# A nanobody against bis(5'-nucleosyl)-tetraphosphatase

The target was the symmetrical bis(5'-nucleosyl)-tetraphosphatase from a Chloroflexota bacterium.

Target sequence: MSELLKKLNEYLNGLPIQLQDHLHRTAKLGRELSILHEVNEEKVFVSCIAHDIAKKLNNDEILEESIQNKLTISFEEEKSPILMHGPLAAFWLRKKFKCKDQEIIDSVFFHTTGRPYMSQIEKVVFLADKVEPQKVESNPDLLEVLDVCQSDLDLAIFKYLEMKIRQLLNQGVIIHPLAIEARNFYMK

Starting nanobody, numbered sequentially: QVQLQESGGGLVQAGGSLRVSCAASGRTLGPRLVAWFRQAPGKEREFLAAMAYNRRTYYGDSVRGRFTISRDYAKNSVDLQLDGLRPEDTAVYYCAAGDFPITDWPPSSFDYWGQGTQVTVSS

Co-folded model of the target and the binder:
Amino acid sequence: MSELLKKLNEYLNGLPIQLQDHLHRTAKLGRELSILHEVNEEKVFVSCIAHDIAKKLNNDEILEESIQNKLTISFEEEKSPILMHGPLAAFWLRKKFKCKDQEIIDSVFFHTTGRPYMSQIEKVVFLADKVEPQKVESNPDLLEVLDVCQSDLDLAIFKYLEMKIRQLLNQGVIIHPLAIEARNFYMK
Amino acid sequence: QVQLQESGGGLVQAGGSLRVSCAASGRTLGPRLVAWFRQAPGKEREFLAAMAYNRRTYYGDSVRGRFTISRDYAKNSVDLQLDGLRPEDTAVYYCAAGDFPITDWPPSSFDYWGQGTQVTVSS
């Protein structure tokens, strides 16, 4: 674990400063939520640090890298290659950073859309990415999600996905099926 | 670790249908590609079909149009519906899973295998 985090920190130094700052804010909130919900804080922290490392690449580069590494690409992911940044980051974690921990891999892989049956680690990473302080400052509607995630991870996930899906519908952009499945799964 | 269990094999008349199921125990399948293979005596394992986490499906040429891969949410399984069965389809049918949803399907690309289920098609 400490060897993996050392390699990730070295890699982060080459990323745009705004992306570095996002990763650190996400990891800080992720650790706080992991303590509150009694989730493995070391795995959450590492996953948060790693979750967006493929965003160094633009959309065309993400697609090209995914094709070259023979990753499966759905119709939705081909139309919106940014949807592959989680899968690609998870692939890099496995192959470039030699991460063998499947819980960390899954948390990075599914961090954009969520999925049904997320682990506790996946839930915390998902939420920390969506409601870290800069995100809430930029969109105050997310304050409700931040407040709910202090006590109910599942409800927070549902509320976020409701907001995000409405936003995507209003913008007329493609919606990944997993986001819809996750929203339905976490609906009460 | 992922443990895979096939079920649904058996004896069936030519022209008949059979459904084989692949369930994972212990953990969810995660982002894994789940595939079906078969192996007749004295032959190499043959790719039949695969389903990725995003529901994208792939089929081998010999079974296209006759076999259908699907997910059964009630059983938490990936199933292969075998229609129009022929004596040549007699084989042990294997479920396999790989750690990542890659498009390269030789048996060496899959890290987890079930024990197999026998399908026998009588003439």

Every structure and outcome here was computed, and none was measured at the bench.

## CDR1 and the helix around Asp106

Incorporating P31R was predicted to boost affinity. The binder's Pro31 had rested against the target's Phe109 and Phe110. Arginine kept those contacts, extended to Ile105, and added a hydrogen bond to Gln102 and a salt bridge with Asp106. Its hydrocarbon stem and charged tip seem well suited to a greasy patch with a polar rim.

Nearby, the binder's Arg32 gained a hydrogen bond to Gln102, while its Arg27 settled against the target's Ser119, close to the like charge of Arg115. This variant became the incumbent, the design that the next replacement would be built on and compared with.

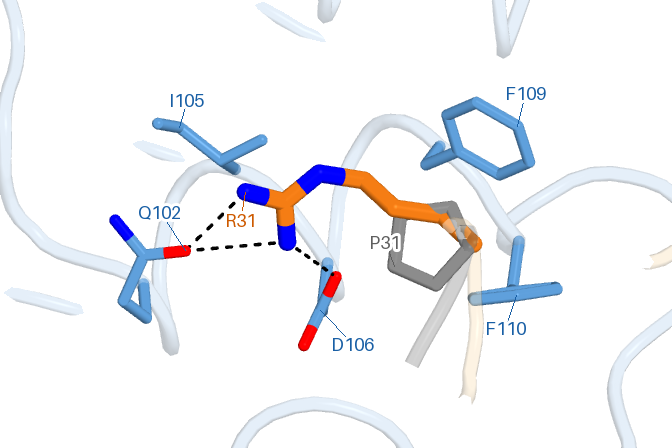
P31R beside the target's Gln102, Ile105, Asp106, Phe109 and Phe110, with the old side chain in gray, the new one in orange and target residues in blue. Each close-up shows one of several predicted models, with close polar atoms joined by dashes; the text follows the consensus of the predictions, so the two can differ.

## CDR3, the Thr72 loop and Arg94

For P101F, the model expected binding to fall sharply. Pro101, in CDR3, had nestled against the target's Thr72 and Phe109 while its backbone hydrogen-bonded with Thr72. The variant could not be placed reliably on the target, so its contacts are unknown. Phenylalanine is bulkier and lacks proline's backbone restraint, and either difference could have upset the pairing. Proline stayed.

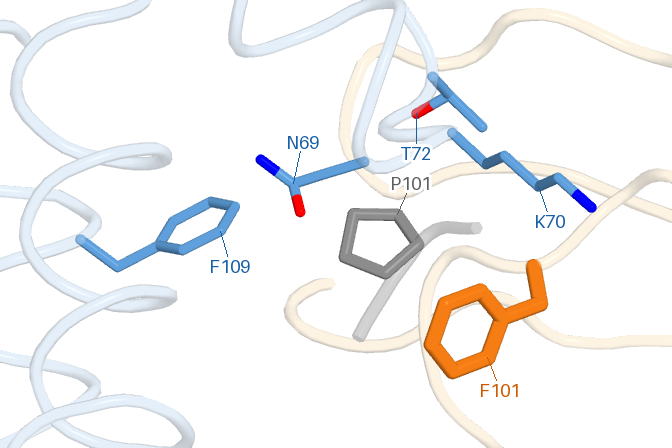
P101F laid onto the earlier design's pose, near the target's Asn69, Lys70, Thr72 and Phe109.

The F100Y variant fell far short of the incumbent in the predictions. The binder's Phe100 had sat among the target's Ala90, Phe91, Arg94, Ile105 and Phe109, a largely nonpolar pocket. Tyrosine adds only a hydroxyl, yet no dependable binding mode emerged. The pocket may lack either the room or a hydrogen-bonding partner for that group, and the replacement was dropped.

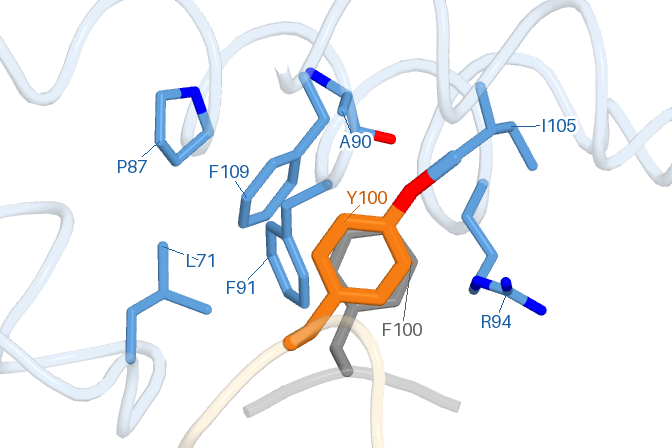
F100Y among the target's Ala90, Phe91, Arg94, Ile105 and Phe109.

The predicted effect of D99S on binding was strongly negative. Asp99 of the binder had formed a salt bridge with the target's Arg94, a residue that also lined the pocket around the binder's Phe100. Serine is shorter and uncharged, so it cannot supply that pairing. The variant's placement was uncertain, but losing the charge is a plausible cause. Aspartate was kept.

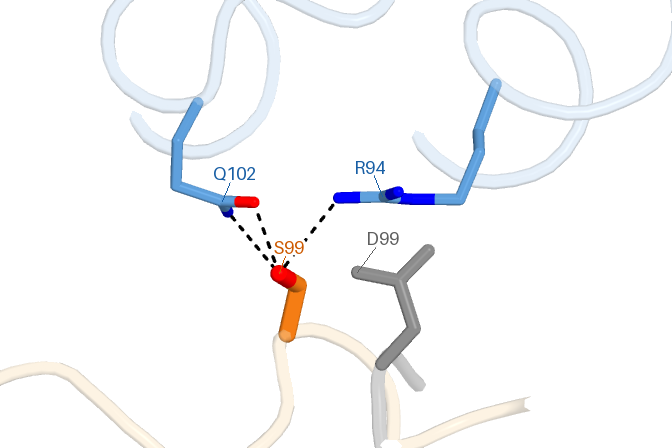
D99S near the target's Arg94 and Gln102.

Introducing T103L was predicted to reduce affinity severely. The binder's Thr103 had lain against the target's Thr72 and shared a backbone hydrogen bond with Lys70. Leucine has the same backbone groups, but the model found no convincing arrangement for the complex. A larger, wholly nonpolar side chain may keep the two backbones from approaching closely. The incumbent stood.

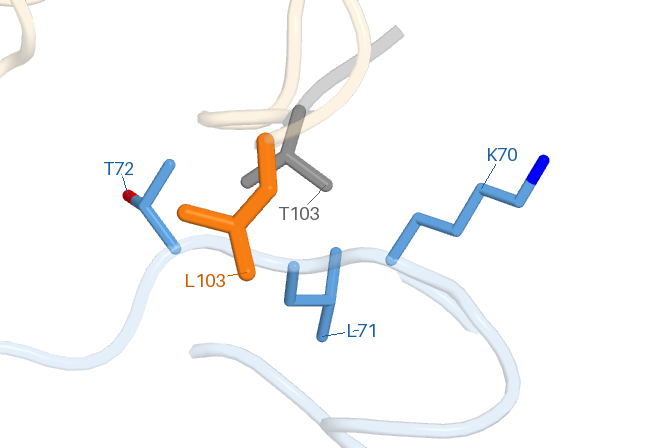
T103L beside the target's Lys70, Leu71 and Thr72.

With F100S, binding was expected to drop steeply. Serine removed the binder ring that had filled the pocket between the target's Phe91, Ile105 and Phe109, and the variant had no trustworthy position on the target. Taken with the tyrosine result, this suggests a site that needs nonpolar bulk and tolerates a hydroxyl poorly. Phe100 remained.

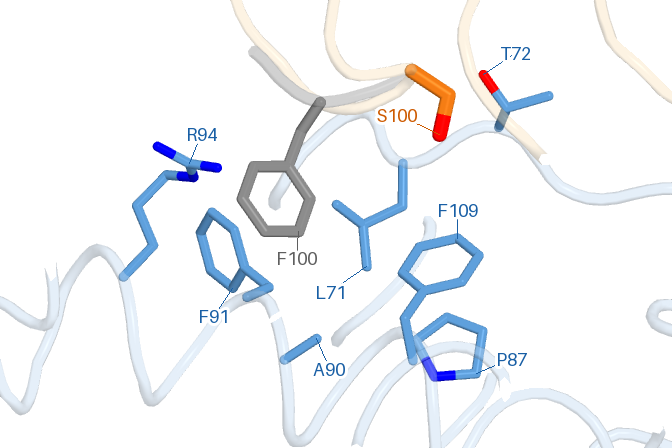
F100S near the target's Ala90, Phe91, Arg94 and Phe109.

## The charged partners Glu77 and Arg94

Set against the incumbent, Y53F fared much worse in the model. Tyr53, in CDR2, had hydrogen-bonded to the target's Glu77 while leaning on Phe109 and Leu178. Phenylalanine keeps the ring and loses only the hydroxyl, yet this left the binding mode unresolved. The bond to Glu77 therefore looks important, and tyrosine was retained. The same hydroxyl that seemed unwelcome at binder position 100 had an acidic partner here.

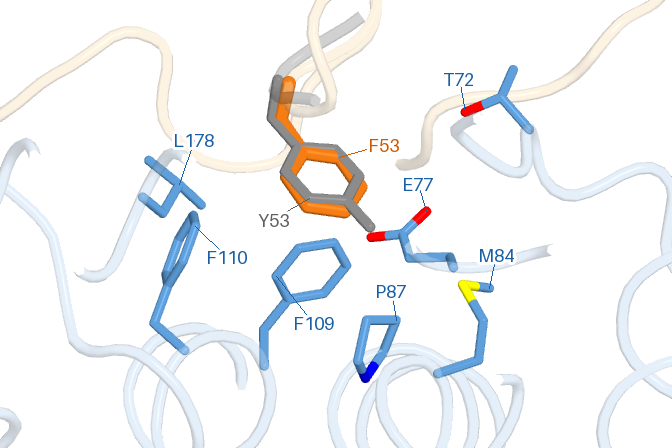
Y53F among the target's Thr72, Glu77, Phe109, Phe110 and Leu178.

D99W had a large negative effect on predicted binding. It exchanged the binder's salt bridge to the target's Arg94 for a big neutral ring, and no reliable complex resulted. Tryptophan can stack against arginine, but there was no sign that it compensated here. Since small serine and large tryptophan both fared badly, the missing negative charge is the simplest shared explanation. Asp99 stayed.

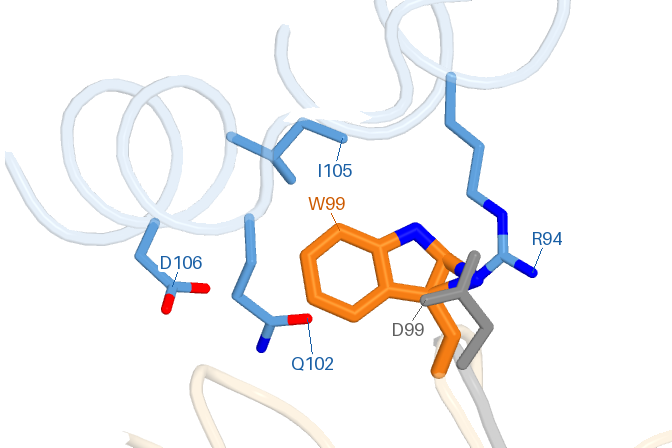
D99W near the target's Arg94, Gln102, Ile105 and Asp106.

## CDR1 and Tyr117

Incorporating T28R was predicted to raise affinity. The binder's Thr28 had touched the target's Tyr117 in the starting design, but made no consistent contact in the incumbent. Arginine reached Tyr117, probably because its long side chain and flat tip can span a gap and lie against an aromatic ring.

The neighboring binder residue Arg27 also shifted, leaving the target's Ser119 and the like-charged Arg115 to rest on Gln102. That relief may have contributed, although the binder's Asn54 lost some close contact with Glu77. The variant became the incumbent, carrying P31R and T28R.

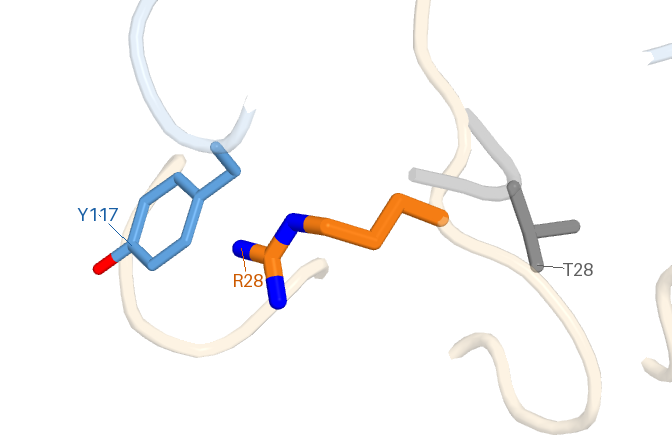
T28R beside the target's Tyr117.

## CDR3 and CDR2 along the Thr72 loop

For P101F, tried again on the new incumbent, the model expected a steep fall in binding. The binder's Pro101 had still been paired with the backbone of the target's Thr72 and tucked against Phe109. With phenylalanine, the nanobody again had no credible placement. The altered CDR1 evidently could not make up for disturbing this part of CDR3, so proline was kept.

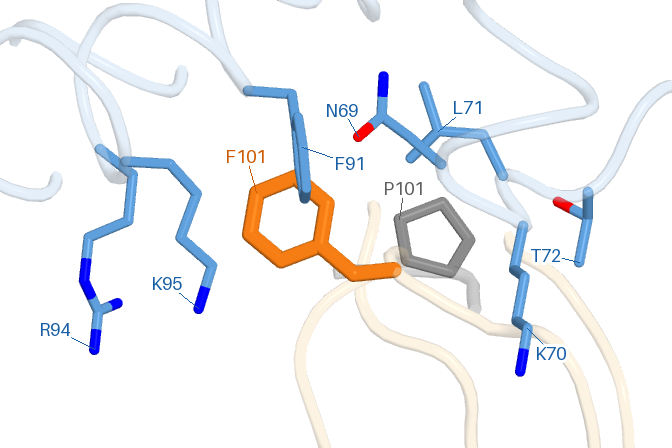
P101F laid onto the earlier design's pose, near the target's Lys70, Leu71, Thr72, Phe91 and Arg94.

The variant combining R27D and R56N outperformed the incumbent in the predictions. In CDR2, Arg56 had hydrogen-bonded to the backbone of the target's Ile73. Asparagine preserved that bond and added one to Thr72, and the binder's Tyr58 gained a hydrogen bond to Thr72 as well. A short amide, able to both donate and accept, appears to suit this loop.

In CDR1, Asp27 gave up arginine's contact with the target's Gln102 and sat near Asp106, a like-charge pairing that does not explain a gain. Because the replacements came together, neither can be credited alone. Both were carried forward in the new incumbent.

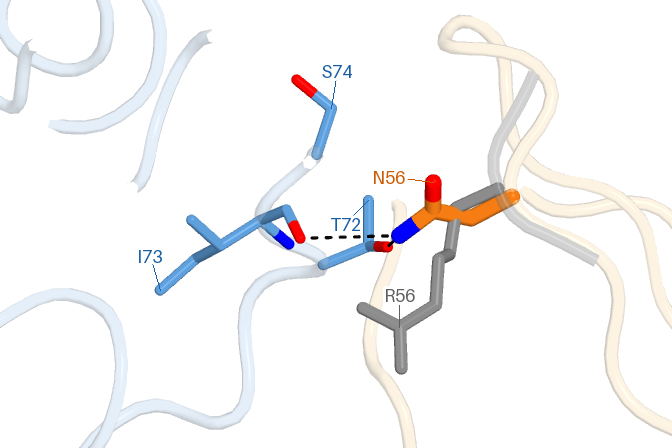
R56N beside the target's Thr72, Ile73 and Ser74.

The computed effect of Y53L on binding was heavily negative. The binder's Tyr53 had bonded to the target's Glu77 and lain against Thr72, Phe109, Phe110 and Leu178, whereas leucine made no lasting contact. The losses spread through CDR2: Ala52 left the target's Thr72, Asn54 lost its hydrogen bond to Glu77, and Tyr58 lost its bond to Thr72. Like phenylalanine, leucine has no hydroxyl for Glu77, and it has less reach too. Tyr53, which appears to brace the whole loop, was kept.

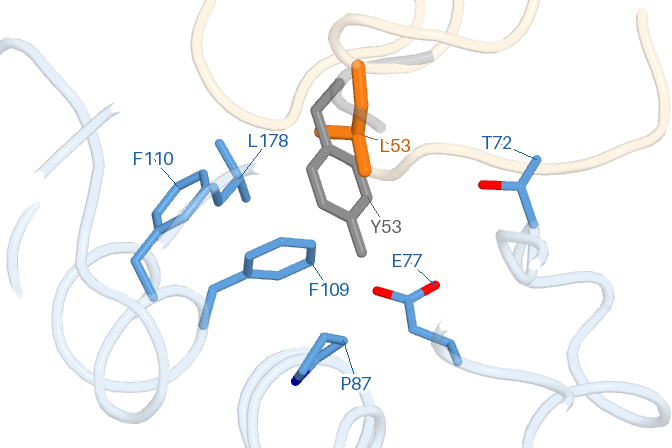
Y53L among the target's Thr72, Glu77, Phe109, Phe110 and Leu178.

## CDR1 between Gln102 and Tyr117

Introducing R28I was predicted to cut affinity substantially. The binder's Arg28 had rested on the target's Tyr117, but isoleucine found no stable partner. A new contact between the binder's Asn56 and the target's Ser74 did not offset this. Isoleucine is hydrophobic enough to pair with a ring, so its shorter reach or lack of charge is the likelier problem. The incumbent was unchanged.

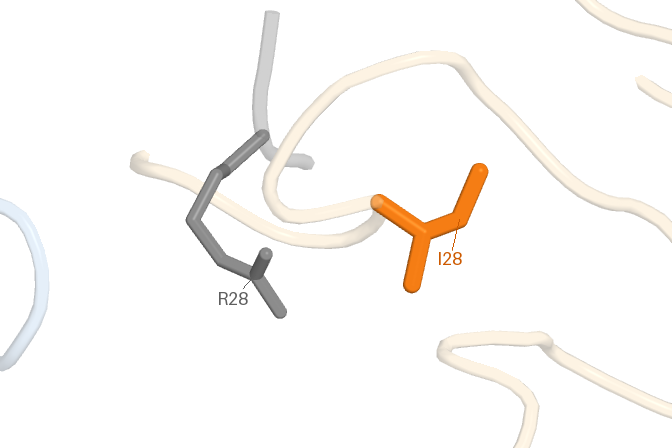
R28I with the old binder laid onto the new pose, where no target residue is close enough to be drawn.

For R31M, the model expected binding to fall a long way. Methionine kept the contacts that the binder's Arg31 had made with the target's Ile105, Phe109 and Phe110, but lost the hydrogen bond to Gln102 and the salt bridge with Asp106. The binder's Asn54, Asn56 and Tyr58 also lost hydrogen bonds. New contacts from its Arg32, Tyr73 and Asp99, to the target's Gln102, Tyr117 and Arg94 respectively, did not compensate.

Proline and methionine both covered the phenylalanines, so arginine's advantage most likely came from its charged tip. Arg31 stayed.

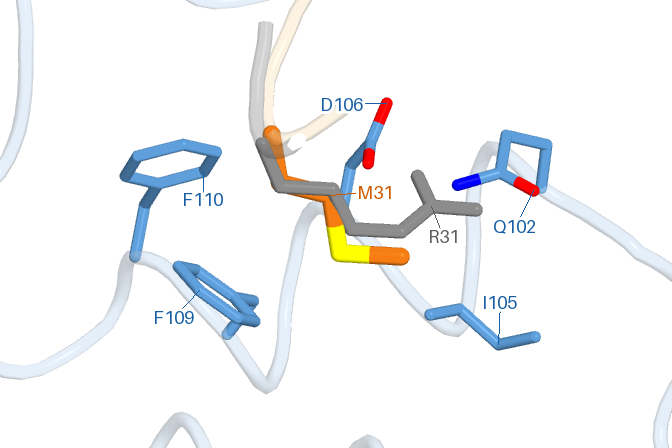
R31M beside the target's Gln102, Ile105, Asp106, Phe109 and Phe110.

The R28T variant, which restored the starting residue, trailed the incumbent by a wide predicted margin. Threonine lost the contact with the target's Tyr117 and only grazed Asp106 and Arg115. CDR2 loosened too, as the binder's Ala52 left Thr72, and Asn54 and Asn56 lost their hydrogen bonds to Glu77 and the Ile73 backbone. Threonine and isoleucine are both short, branched and uncharged, which supports a need for arginine's length, its charge or both. Arg28 was retained.

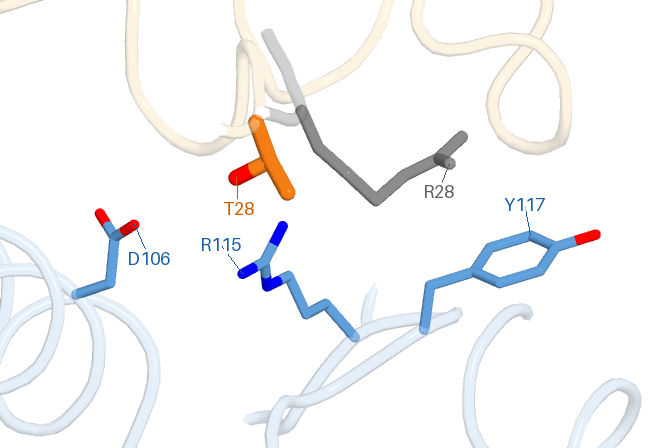
R28T near the target's Asp106, Arg115 and Tyr117.

## The whole interface

The best design overall carried R27D, T28R, P31R and R56N. It was predicted to bind far better than the starting nanobody, and its interface was modelled with confidence.

Final sequence: QVQLQESGGGLVQAGGSLRVSCAASGDRLGRRLVAWFRQAPGKEREFLAAMAYNRNTYYGDSVRGRFTISRDYAKNSVDLQLDGLRPEDTAVYYCAAGDFPITDWPPSSFDYWGQGTQVTVSS

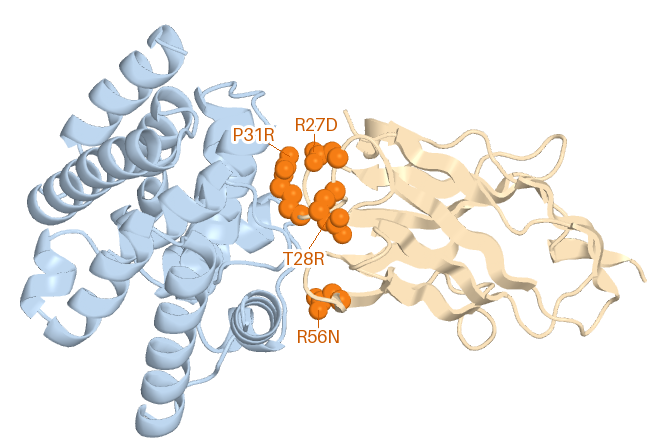
The final complex, with the target in pale blue, the binder in pale orange and the side chains that differ from the start as orange spheres.

## What this target wants from a binder

In CDR3, the predictions favor an acid at position 99 facing the target's Arg94, and phenylalanine at 100 in the pocket by Phe91, Ile105 and Phe109. They favor compact Pro101 and Thr103, whose backbones pair with the target's Thr72 and Lys70. The binder's Asp104 also formed a salt bridge with Lys70, though it was never varied.

In CDR2, they favor tyrosine at 53, with its ring on the target's Phe109 and Phe110 and its hydroxyl toward Glu77. The binder's Asn54 bonded to Glu77 and its Arg55 paired with Glu181, both without being tested. Asn56 suited the Thr72 loop, but its support came only together with Asp27.

In CDR1, they favor long, positively charged side chains: Arg31 to cross the phenylalanine patch and reach the target's Gln102 and Asp106, and Arg28 to reach Tyr117.

The predictions argue against extra bulk at binder positions 101 and 103, a hydroxyl-bearing residue at 100, and short, uncharged residues at 28. They also disfavor nonpolar replacements at 31, 53 and 99, where the binder needs a polar group to meet a charge on the target.